Reading side-chain changes in a minibinder against a GIY-YIG nuclease family protein

The target is a GIY-YIG nuclease family protein from Spirochaetales, possibly a single domain of it: MDYGISVQEKGEAVHYSIRWSPLELAERWSINAKVPAVAGVYEIYWMDDHNHLRMLSVGQTHYGGLRSEIRRLTDPELITDTKTKKTLEEQEIWFRYCPSHSPEIMADVVWYFKKTYFPENPGVEHSGRYRKIYMNESAPDKLIWVP

The starting design is a 63-residue minibinder: MTVEEAVEKLEELYRKELKKGKPPNSRKMMFEVAGDFSDDDQEEIQQRFLQLKIAVNEEFDEQ

Folding the sequences together gives this model.
């Protein structure tokens, strides 16, 4: 299975095609066994009482790698934000990831999703290389809900 | 609403958001349009939406 990000540049625009890993329940042994220790983009979700997945975070990791960053982000003992800590303790947590070695590609992808899901304060900048970013996603999972 | 009608509605919403110049929230659109369909129908709608997004993105880029 080759999860990753394909890039098609077209003038001043770029088309990214993301092949996401399957959604997995965030359990320590599973993360350690299944998640590669490489750079990439991740999404963390919690499952609400209506079986809808709600996004906790989307981000990138370069130096620590996906395995240690997903482990850190899903461990309530390592989280200082009180609301997030409580969610991690009380709710079913799911994640998926997409390897990428390019800081610029990761920056563009994370910016796109931050702008989509957290438009009031995305908190990140894109790489500045393109005037327009188009996003295509592929995943083995059914609908991912983000209220 | 039929599966075909749901896919047509998703295309309409997606194009509308692309015209605004913002990243479209495809997952929210799926929830609002297809949330009450059966699991099998939701999977079909999602796969067709993924394919139509590729074509629409290419169309907008060519303008």
């Amino acid at each position: 299975m080759d999860y990753g990000i394909s890039v098609q540049e077209k003038g001043e625009a770029v088309h990214y095609s993301i092949r996401w890993s399957p959604l997995e329940l965030a359990e320590r042994w599973s993360i350690n066994a299944k998640v590669p220790a490489v750079a990439g983009v991740y999404e963390i979700y919690w499952m609400d009482d209506h079986n809808h997945l709600r996004m906790l975070s989307v981000g990138q990791t370069h130096y620590g790698g996906l395995r240690s960053e997903i482990r850190r982000l899903t461990d309530p003992e390592l989280i200082t934000d009180t609301k997030t800590k409580k969610t991690l303790e009380e709710q079913e947590i799911w994640f998926r990831y997409c390897p990428s070695h390019s800081p610029e590609i990761m920056a563009d992808v994370v910016w796109y999703f931050k702008k989509t899901y957290f438009p009031e304060n995305p908190g990140v900048e894109h790489s500045g290389r393109y005037r327009k970013i188009y996003m295509n996603e592929s995943a083995p999972d059914k609908l991912i809900w983000v209220p | 609403m039929t599966v075909e009608e749901a896919v047509e509605k998703l295309e309409e919403l997606y194009r509308k958001e692309l015209k605004k110049g913002k990243p479209p929230n495809s997952r929210k659109m799926m929830f609002e349009v297809a949330g009450d369909f059966s699991d099998d129908d939701q999977e079909e709608i999602q796969q067709r939406f993924l394919q139509l997004k590729i074509a629409v993105n290419e169309e907008f880029d060519e303008q």

The site combines a target helix bearing Y112, K115, T116 and Y117, strands bearing H15, E43, H52, Y134, N136 and E137, and the tail from D141 to P147. The binder meets it with helix 2, the loop before that helix, and helix 3. All structures and binding outcomes here are computational estimates, and none has been measured. Each trial makes its replacements in the incumbent, the best binder so far, and is compared with it.

Trial 1. With R27→K and Q42→W, is predicted binding tightened or loosened?

Result: Loosened greatly, by the look of it. In the incumbent, R27 of helix 2 forms salt bridges with target E43 and E137 and hydrogen bonds with target Y45 and Y117, while Q42 of helix 3 only grazes target L143. The variant cannot be placed reliably. Lysine may lack arginine's reach, or tryptophan may be too bulky.

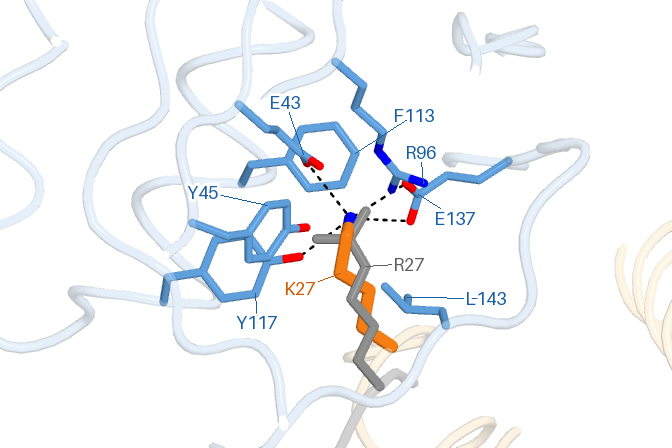
R27→K beside target E43, Y45, Y117 and E137, with the old side chain gray, the new one orange and target residues blue. Here and below, any dashes link polar atoms that lie close in one sampled model; the text follows the consensus of the predictions, so the two can differ.

Trial 2. Do G35→E and L50→I raise, lower or preserve predicted binding?

Result: They raise it, and both are carried forward. In helix 3, L50 skims target E137, whereas I50 rests against target S138. Loop residue 35 goes from no stable contact to brushing target L143, and binder R27 gains contact with target F113. A snugger fit is plausible, but neither replacement can take the credit alone.

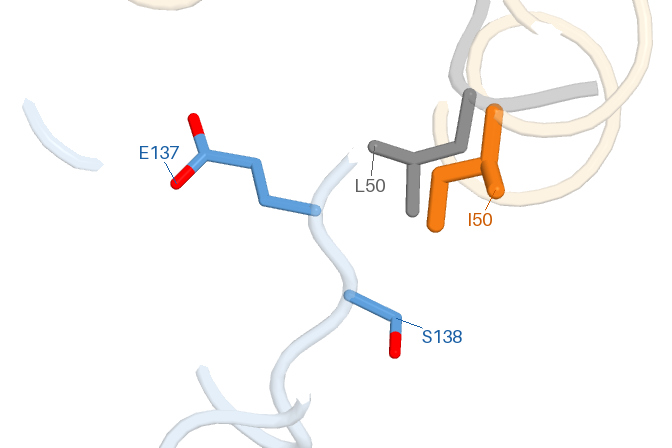
L50→I beside target E137 and S138.

Trial 3. Evaluate K28→G with F60→H: is the modelled binder better, worse or equivalent?

Result: A better binder in the model, and the new incumbent. F60 of helix 3 lies against target Y134; histidine keeps a ring there and adds a hydrogen bond, which suits a tyrosine partner. G28 in helix 2 gives up lysine's faint contact with target V146 and P147. Elsewhere, binder P23 reaches target W111 and binder F31 reaches target P147, though I50 eases off target S138. The credit is shared.

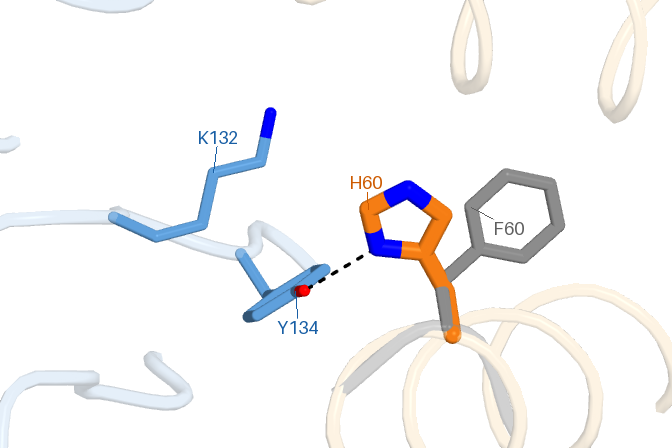
F60→H beside target K132 and Y134.

Trial 4. Does the variant with N25→T and I50→L lose or gain predicted affinity?

Result: It is predicted to lose a great deal. Loop residue N25 sits against target T116, and I50 lightly touches target E137 and S138, but the variant finds no dependable position. Since leucine at 50 is compatible with the starting complex, branched threonine in the loop is the likelier culprit, though it is not tested alone.

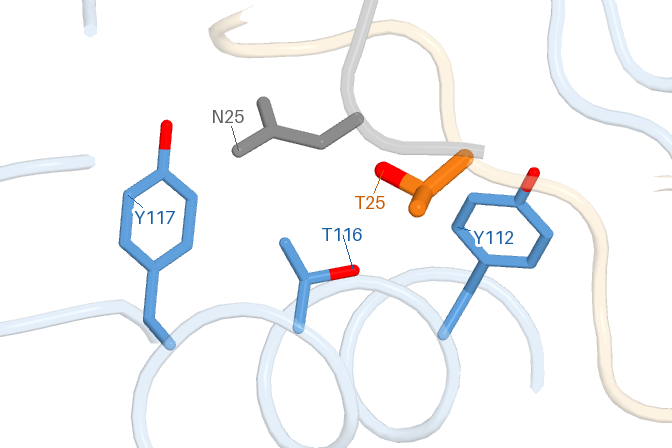
N25→T beside target Y112, T116 and Y117.

Trial 5. Which direction does predicted affinity move with F31→Y?

Result: Nowhere; it stays about level, and the incumbent stands. F31 of helix 2 nestles against target H52 and P147. Tyrosine adds a hydrogen bond to H52 and trades P147 for target L143 and W145, while binder Q46 loses contact with target K142. Either aromatic ring seems to serve.

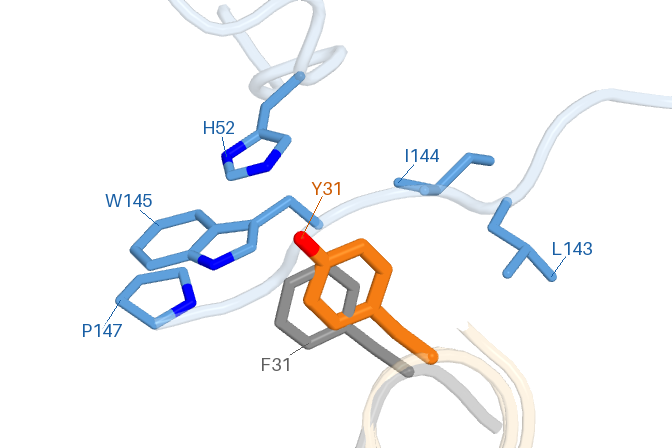
F31→Y among target H52, L143, W145 and P147.

Trial 6. With I50→V, is modelled binding tightened or loosened?

Result: Seemingly neither, so I50 stays. Isoleucine only skims target E137 and S138, and the smaller valine still skims E137. The lost methyl group apparently contributes little.

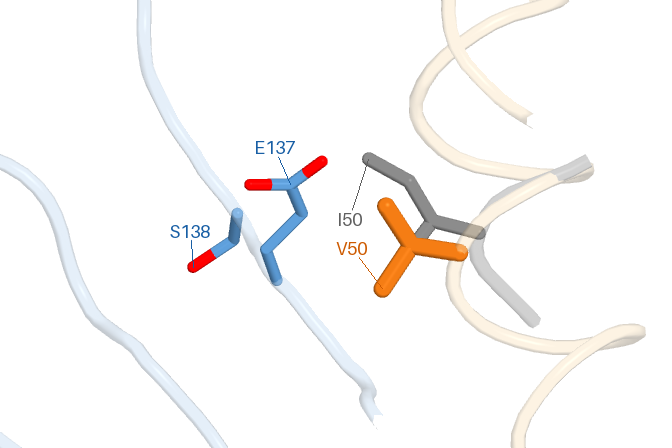
I50→V beside target E137 and S138.

Trial 7. Indicate whether P23→H with M30→V raises, lowers or preserves predicted binding.

Result: The pair lowers it sharply. Loop residue P23 lies against target W111, Y112 and K115. Histidine keeps these and adds hydrogen bonds to target T116 and the Y112 backbone. In helix 2, V30 meets target L143 just as methionine does, although binder F31 loses target P147. The contacts hardly explain so large a drop; losing proline's rigidity may matter.

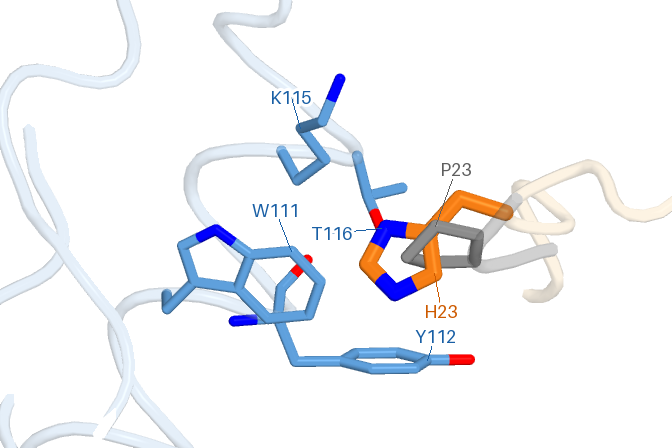
P23→H beside target W111, Y112, K115 and T116.

Trial 8. Evaluate R27→N with K53→Q: better, worse or equivalent in the prediction?

Result: Equivalent, so neither is kept. N27 gives up arginine's salt bridges but hydrogen-bonds to target Y117 and E137. It also removes a positive charge from beside target R96, which may offset the loss. In helix 3, Q53 brushes target M135 and N136, much as lysine brushes N136. In this pairing, a neutral polar residue can stand in at 27.

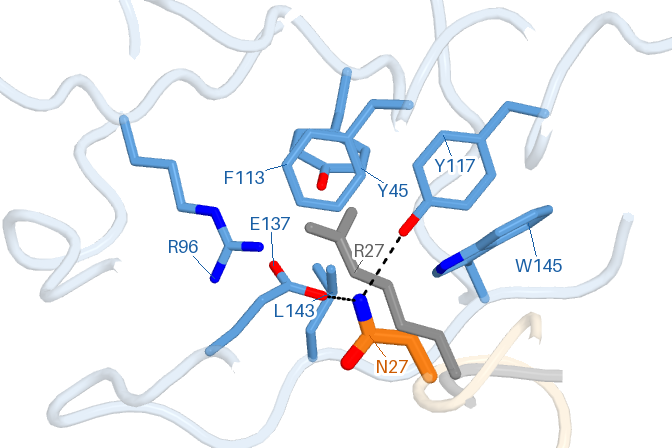
R27→N among target Y45, R96, Y117 and E137.

Trial 9. Does the variant with P24→R and F31→Y lose or gain computed affinity?

Result: It loses heavily in the computation. Loop residue P24 just reaches target Y112 and T116, and F31 meets target H52 and P147; the variant has no reliable placement. F31→Y alone is neutral on this same incumbent, which points to P24→R or the combination. Proline may hold the loop's shape, and arginine would add positive charge near target K115.

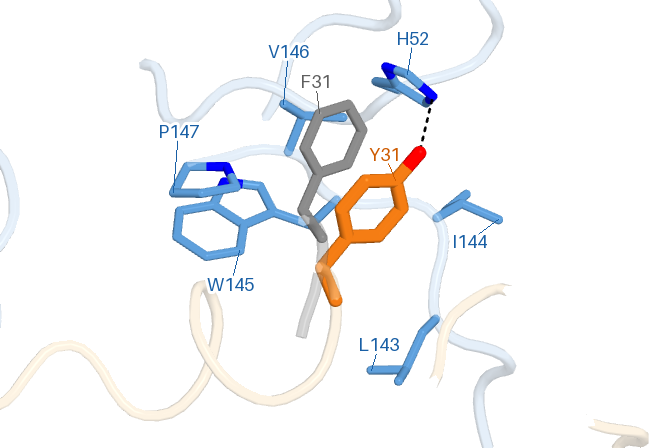
F31→Y beside target H52, L143, W145 and P147.

Trial 10. Which direction does predicted affinity move with A34→K and Q42→L?

Result: Steeply downward. A34 of helix 2 has no lasting target contact and Q42 only grazes target K142, yet the variant yields no trustworthy complex. Those contacts do not explain the drop. Lysine may crowd the binder's own fold, or leucine may suit the charged K142 less well than glutamine does.

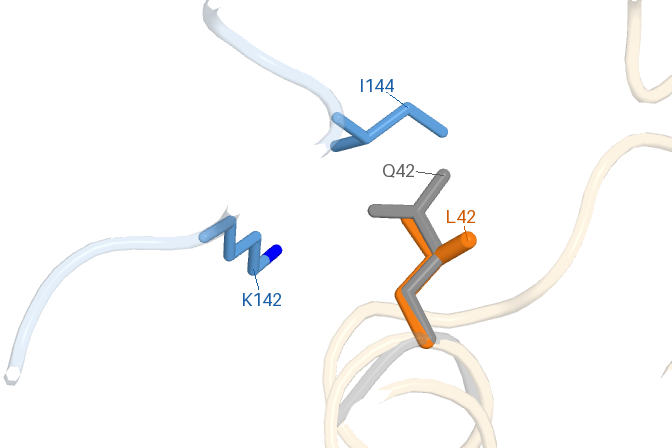
Q42→L near target K142 and I144, with the variant laid onto the earlier design's pose.

Trial 11. With A34→G and E58→F, is predicted binding tightened or loosened?

Result: Much loosened, it appears. E58 of helix 3 lightly touches target K10 and H15, and phenylalanine presses against both and against target Q8. Position 34 stays clear of the target, but binder Q46 loses its hold on target K142 and the D141 backbone. Glycine may weaken helix 2, or an uncharged ring may be a poor partner for K10.

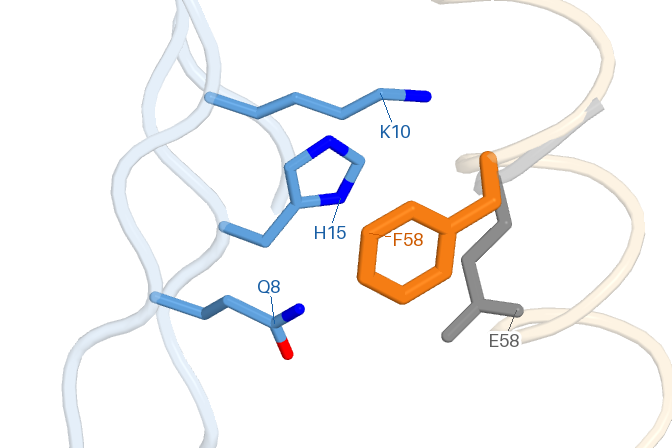
E58→F beside target Q8, K10 and H15.

Trial 12. Do P23→S and D61→W raise, lower or preserve modelled binding?

Result: They lower it severely in the model, leaving no credible placement. Serine removes the proline ring that meets target W111, Y112 and K115. Tryptophan replaces a small acid in helix 3 that hydrogen-bonds to target H15 and fits against target Y134. Opposite ends of the interface change together, and either could be responsible.

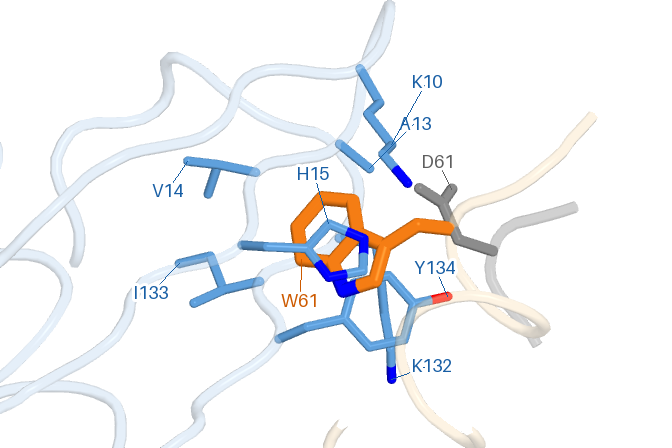
D61→W near target K10, H15 and Y134, with the variant laid onto the earlier design's pose.

Trial 13. Evaluate N57→V with D61→E: is the predicted binder better, worse or equivalent?

Result: A far worse binder, as modelled. N57 of helix 3 hydrogen-bonds to target N136; valine cannot, though it contacts target H15 and Y134. The longer E61 bonds to Y134 but loses aspartate's bond to H15. Binder K53 picks up N136, while Q46 loses target D141 and K142. Short polar side chains seem to fit this strand surface better, though the replacements are not separated.

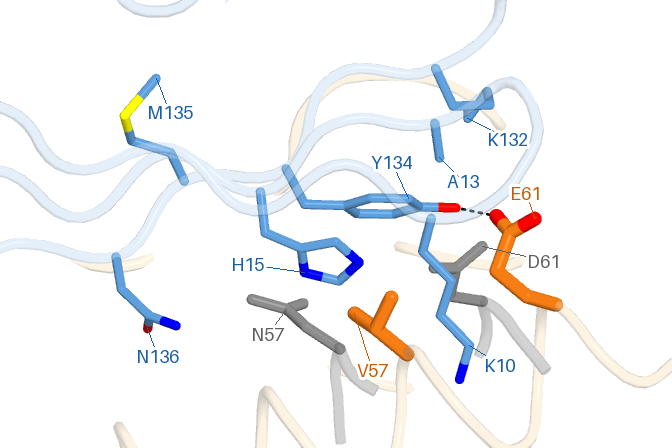
N57→V and D61→E beside target H15, Y134 and N136.

Trial 14. Does the D41→E variant lose or gain predicted affinity?

Result: It gains, by the prediction, and becomes the incumbent. Neither acid at this helix 3 position makes steady contact with the target, and binder R27 even loses its hydrogen bond to target Y45, so the contacts do not explain the gain. Glutamate generally favors helices more than aspartate does and may steady helix 3.

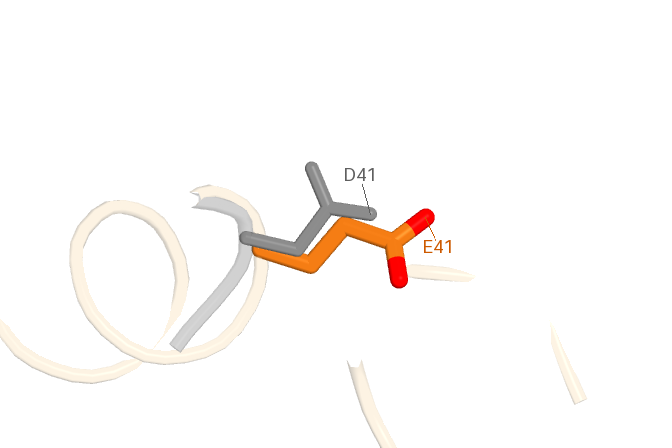
D41→E, with no target residue close enough to be drawn.

Trial 15. Which direction does computed affinity move with P23→Q?

Result: Downward. Like histidine earlier, glutamine keeps proline's contacts with target W111, Y112 and K115 and adds hydrogen bonds to target T116 and the Y112 backbone. Nearby, binder N25 shifts from T116 to target Y117, and R27 rearranges its bonds. This lone replacement suggests that proline's control of the loop is worth more than extra hydrogen bonds.

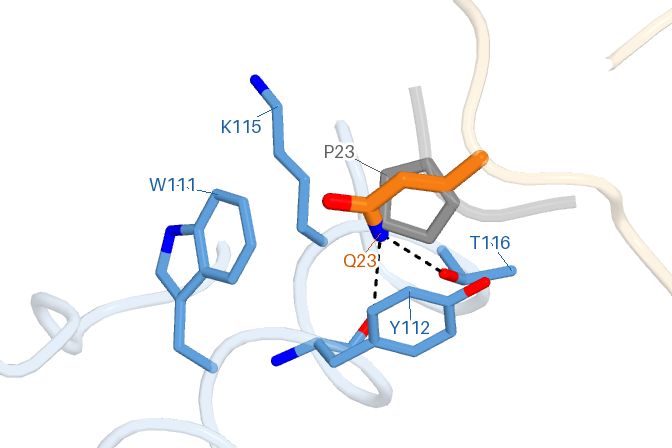
P23→Q beside target W111, Y112, K115 and T116.

Trial 16. With K53→R and N57→L, is modelled binding tightened or loosened?

Result: Loosened considerably, by the look of it. Where lysine only brushes target N136, R53 hydrogen-bonds to it and to the target E137 backbone. L57, like valine before it, contacts target H15 and Y134 but forfeits asparagine's bond to N136. Bonding from 53 apparently cannot make up for a nonpolar 57, though neither change is isolated.

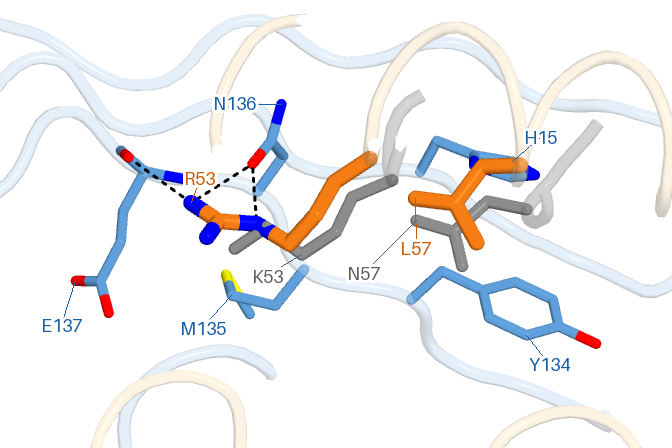
K53→R and N57→L beside target H15, Y134, N136 and E137.

Trial 17. Indicate whether R27→I raises, lowers or preserves predicted binding.

Result: It lowers it drastically, and no convincing complex forms in the model. Isoleucine can supply neither arginine's salt bridges to target E43 and E137 nor its hydrogen bond to target Y117. Because asparagine is tolerated in trial 8, the likely problem is leaving this pocket without a polar partner, more than losing the charge.

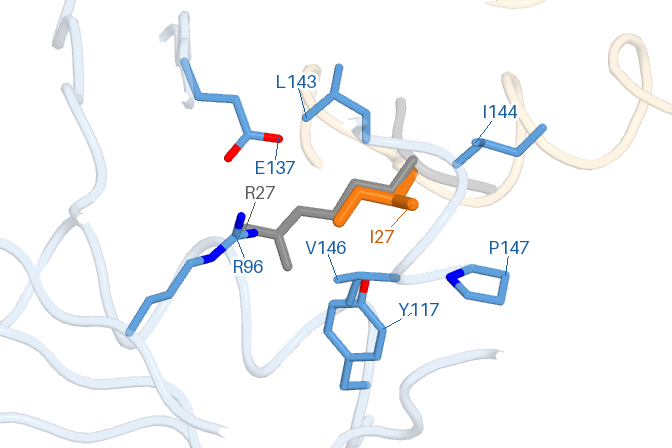
R27→I among target R96, Y117, E137 and V146, with the variant laid onto the earlier design's pose.

Trial 18. Evaluate G28→P with E58→Q: better, worse or equivalent in the model?

Result: A much worse predicted binder, with no settled position on the target. G28 scarcely reaches target P147, and E58 only grazes target K10 and H15. Proline may distort helix 2 right beside R27, while glutamine removes a negative charge near K10. Their effects cannot be told apart.

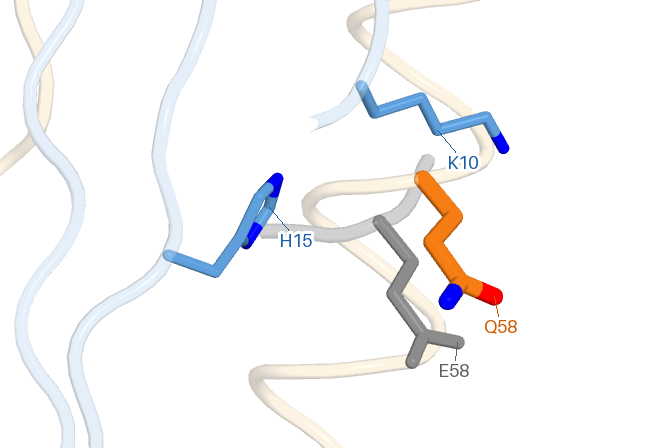
E58→Q beside target K10 and H15.

Trial 19. Does the H60→N variant lose or gain predicted affinity?

Result: It is predicted to lose affinity. Asparagine, like histidine, both touches and hydrogen-bonds to target Y134, and binder R27 regains its bond to target Y45. The contacts therefore give no clear reason, though histidine's broader ring may cover the tyrosine better.

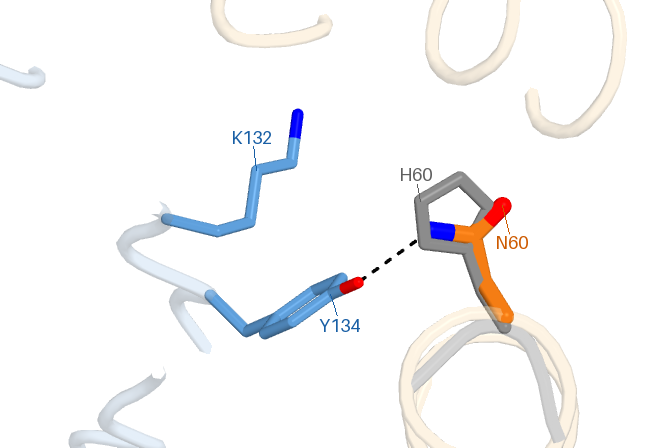
H60→N beside target K132 and Y134.

The best design overall comes from trial 14 and is predicted to bind far better than the start. It carries K28→G, G35→E, D41→E, L50→I and F60→H: MTVEEAVEKLEELYRKELKKGKPPNSRGMMFEVAEDFSDDEQEEIQQRFIQLKIAVNEEHDEQ

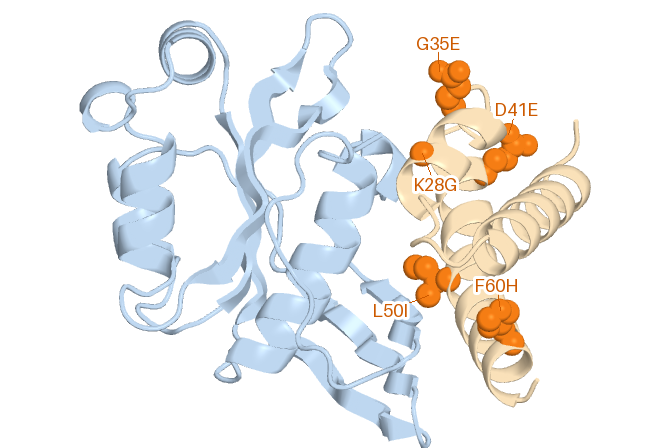
The final complex, with the target pale blue, the binder pale orange and side chains that differ from the start as orange spheres.

The predictions favor a binder with a polar residue at 27, facing target E43, Y117 and E137. Arginine serves, and asparagine is tolerated in one pairing. In the preceding loop they favor proline at 23 against target W111, Y112 and K115, and, less directly, keeping P24 and N25. Position 31 takes either phenylalanine or tyrosine against target H52.

Along helix 3, the favored design holds the target's tail with polar side chains: D39 pairs with target K142, Q42 hydrogen-bonds to it, and Q46 bonds to the backbone of target D141 and L143. Around target H15, Y134 and N136, the predictions favor short polar N57 and D61 and a hydrogen-bonding ring at 60, although only 60 is tested alone. Isoleucine or valine suits 50, and glutamate beats aspartate at 41, away from the target.

The clearest things to avoid are isoleucine at 27 and giving up proline at 23. Paired replacements also warn against nonpolar residues at 42 and 57, longer side chains at 61, proline at 28, and changing A34 or E58. Added hydrogen bonds alone are no assurance of better predicted binding.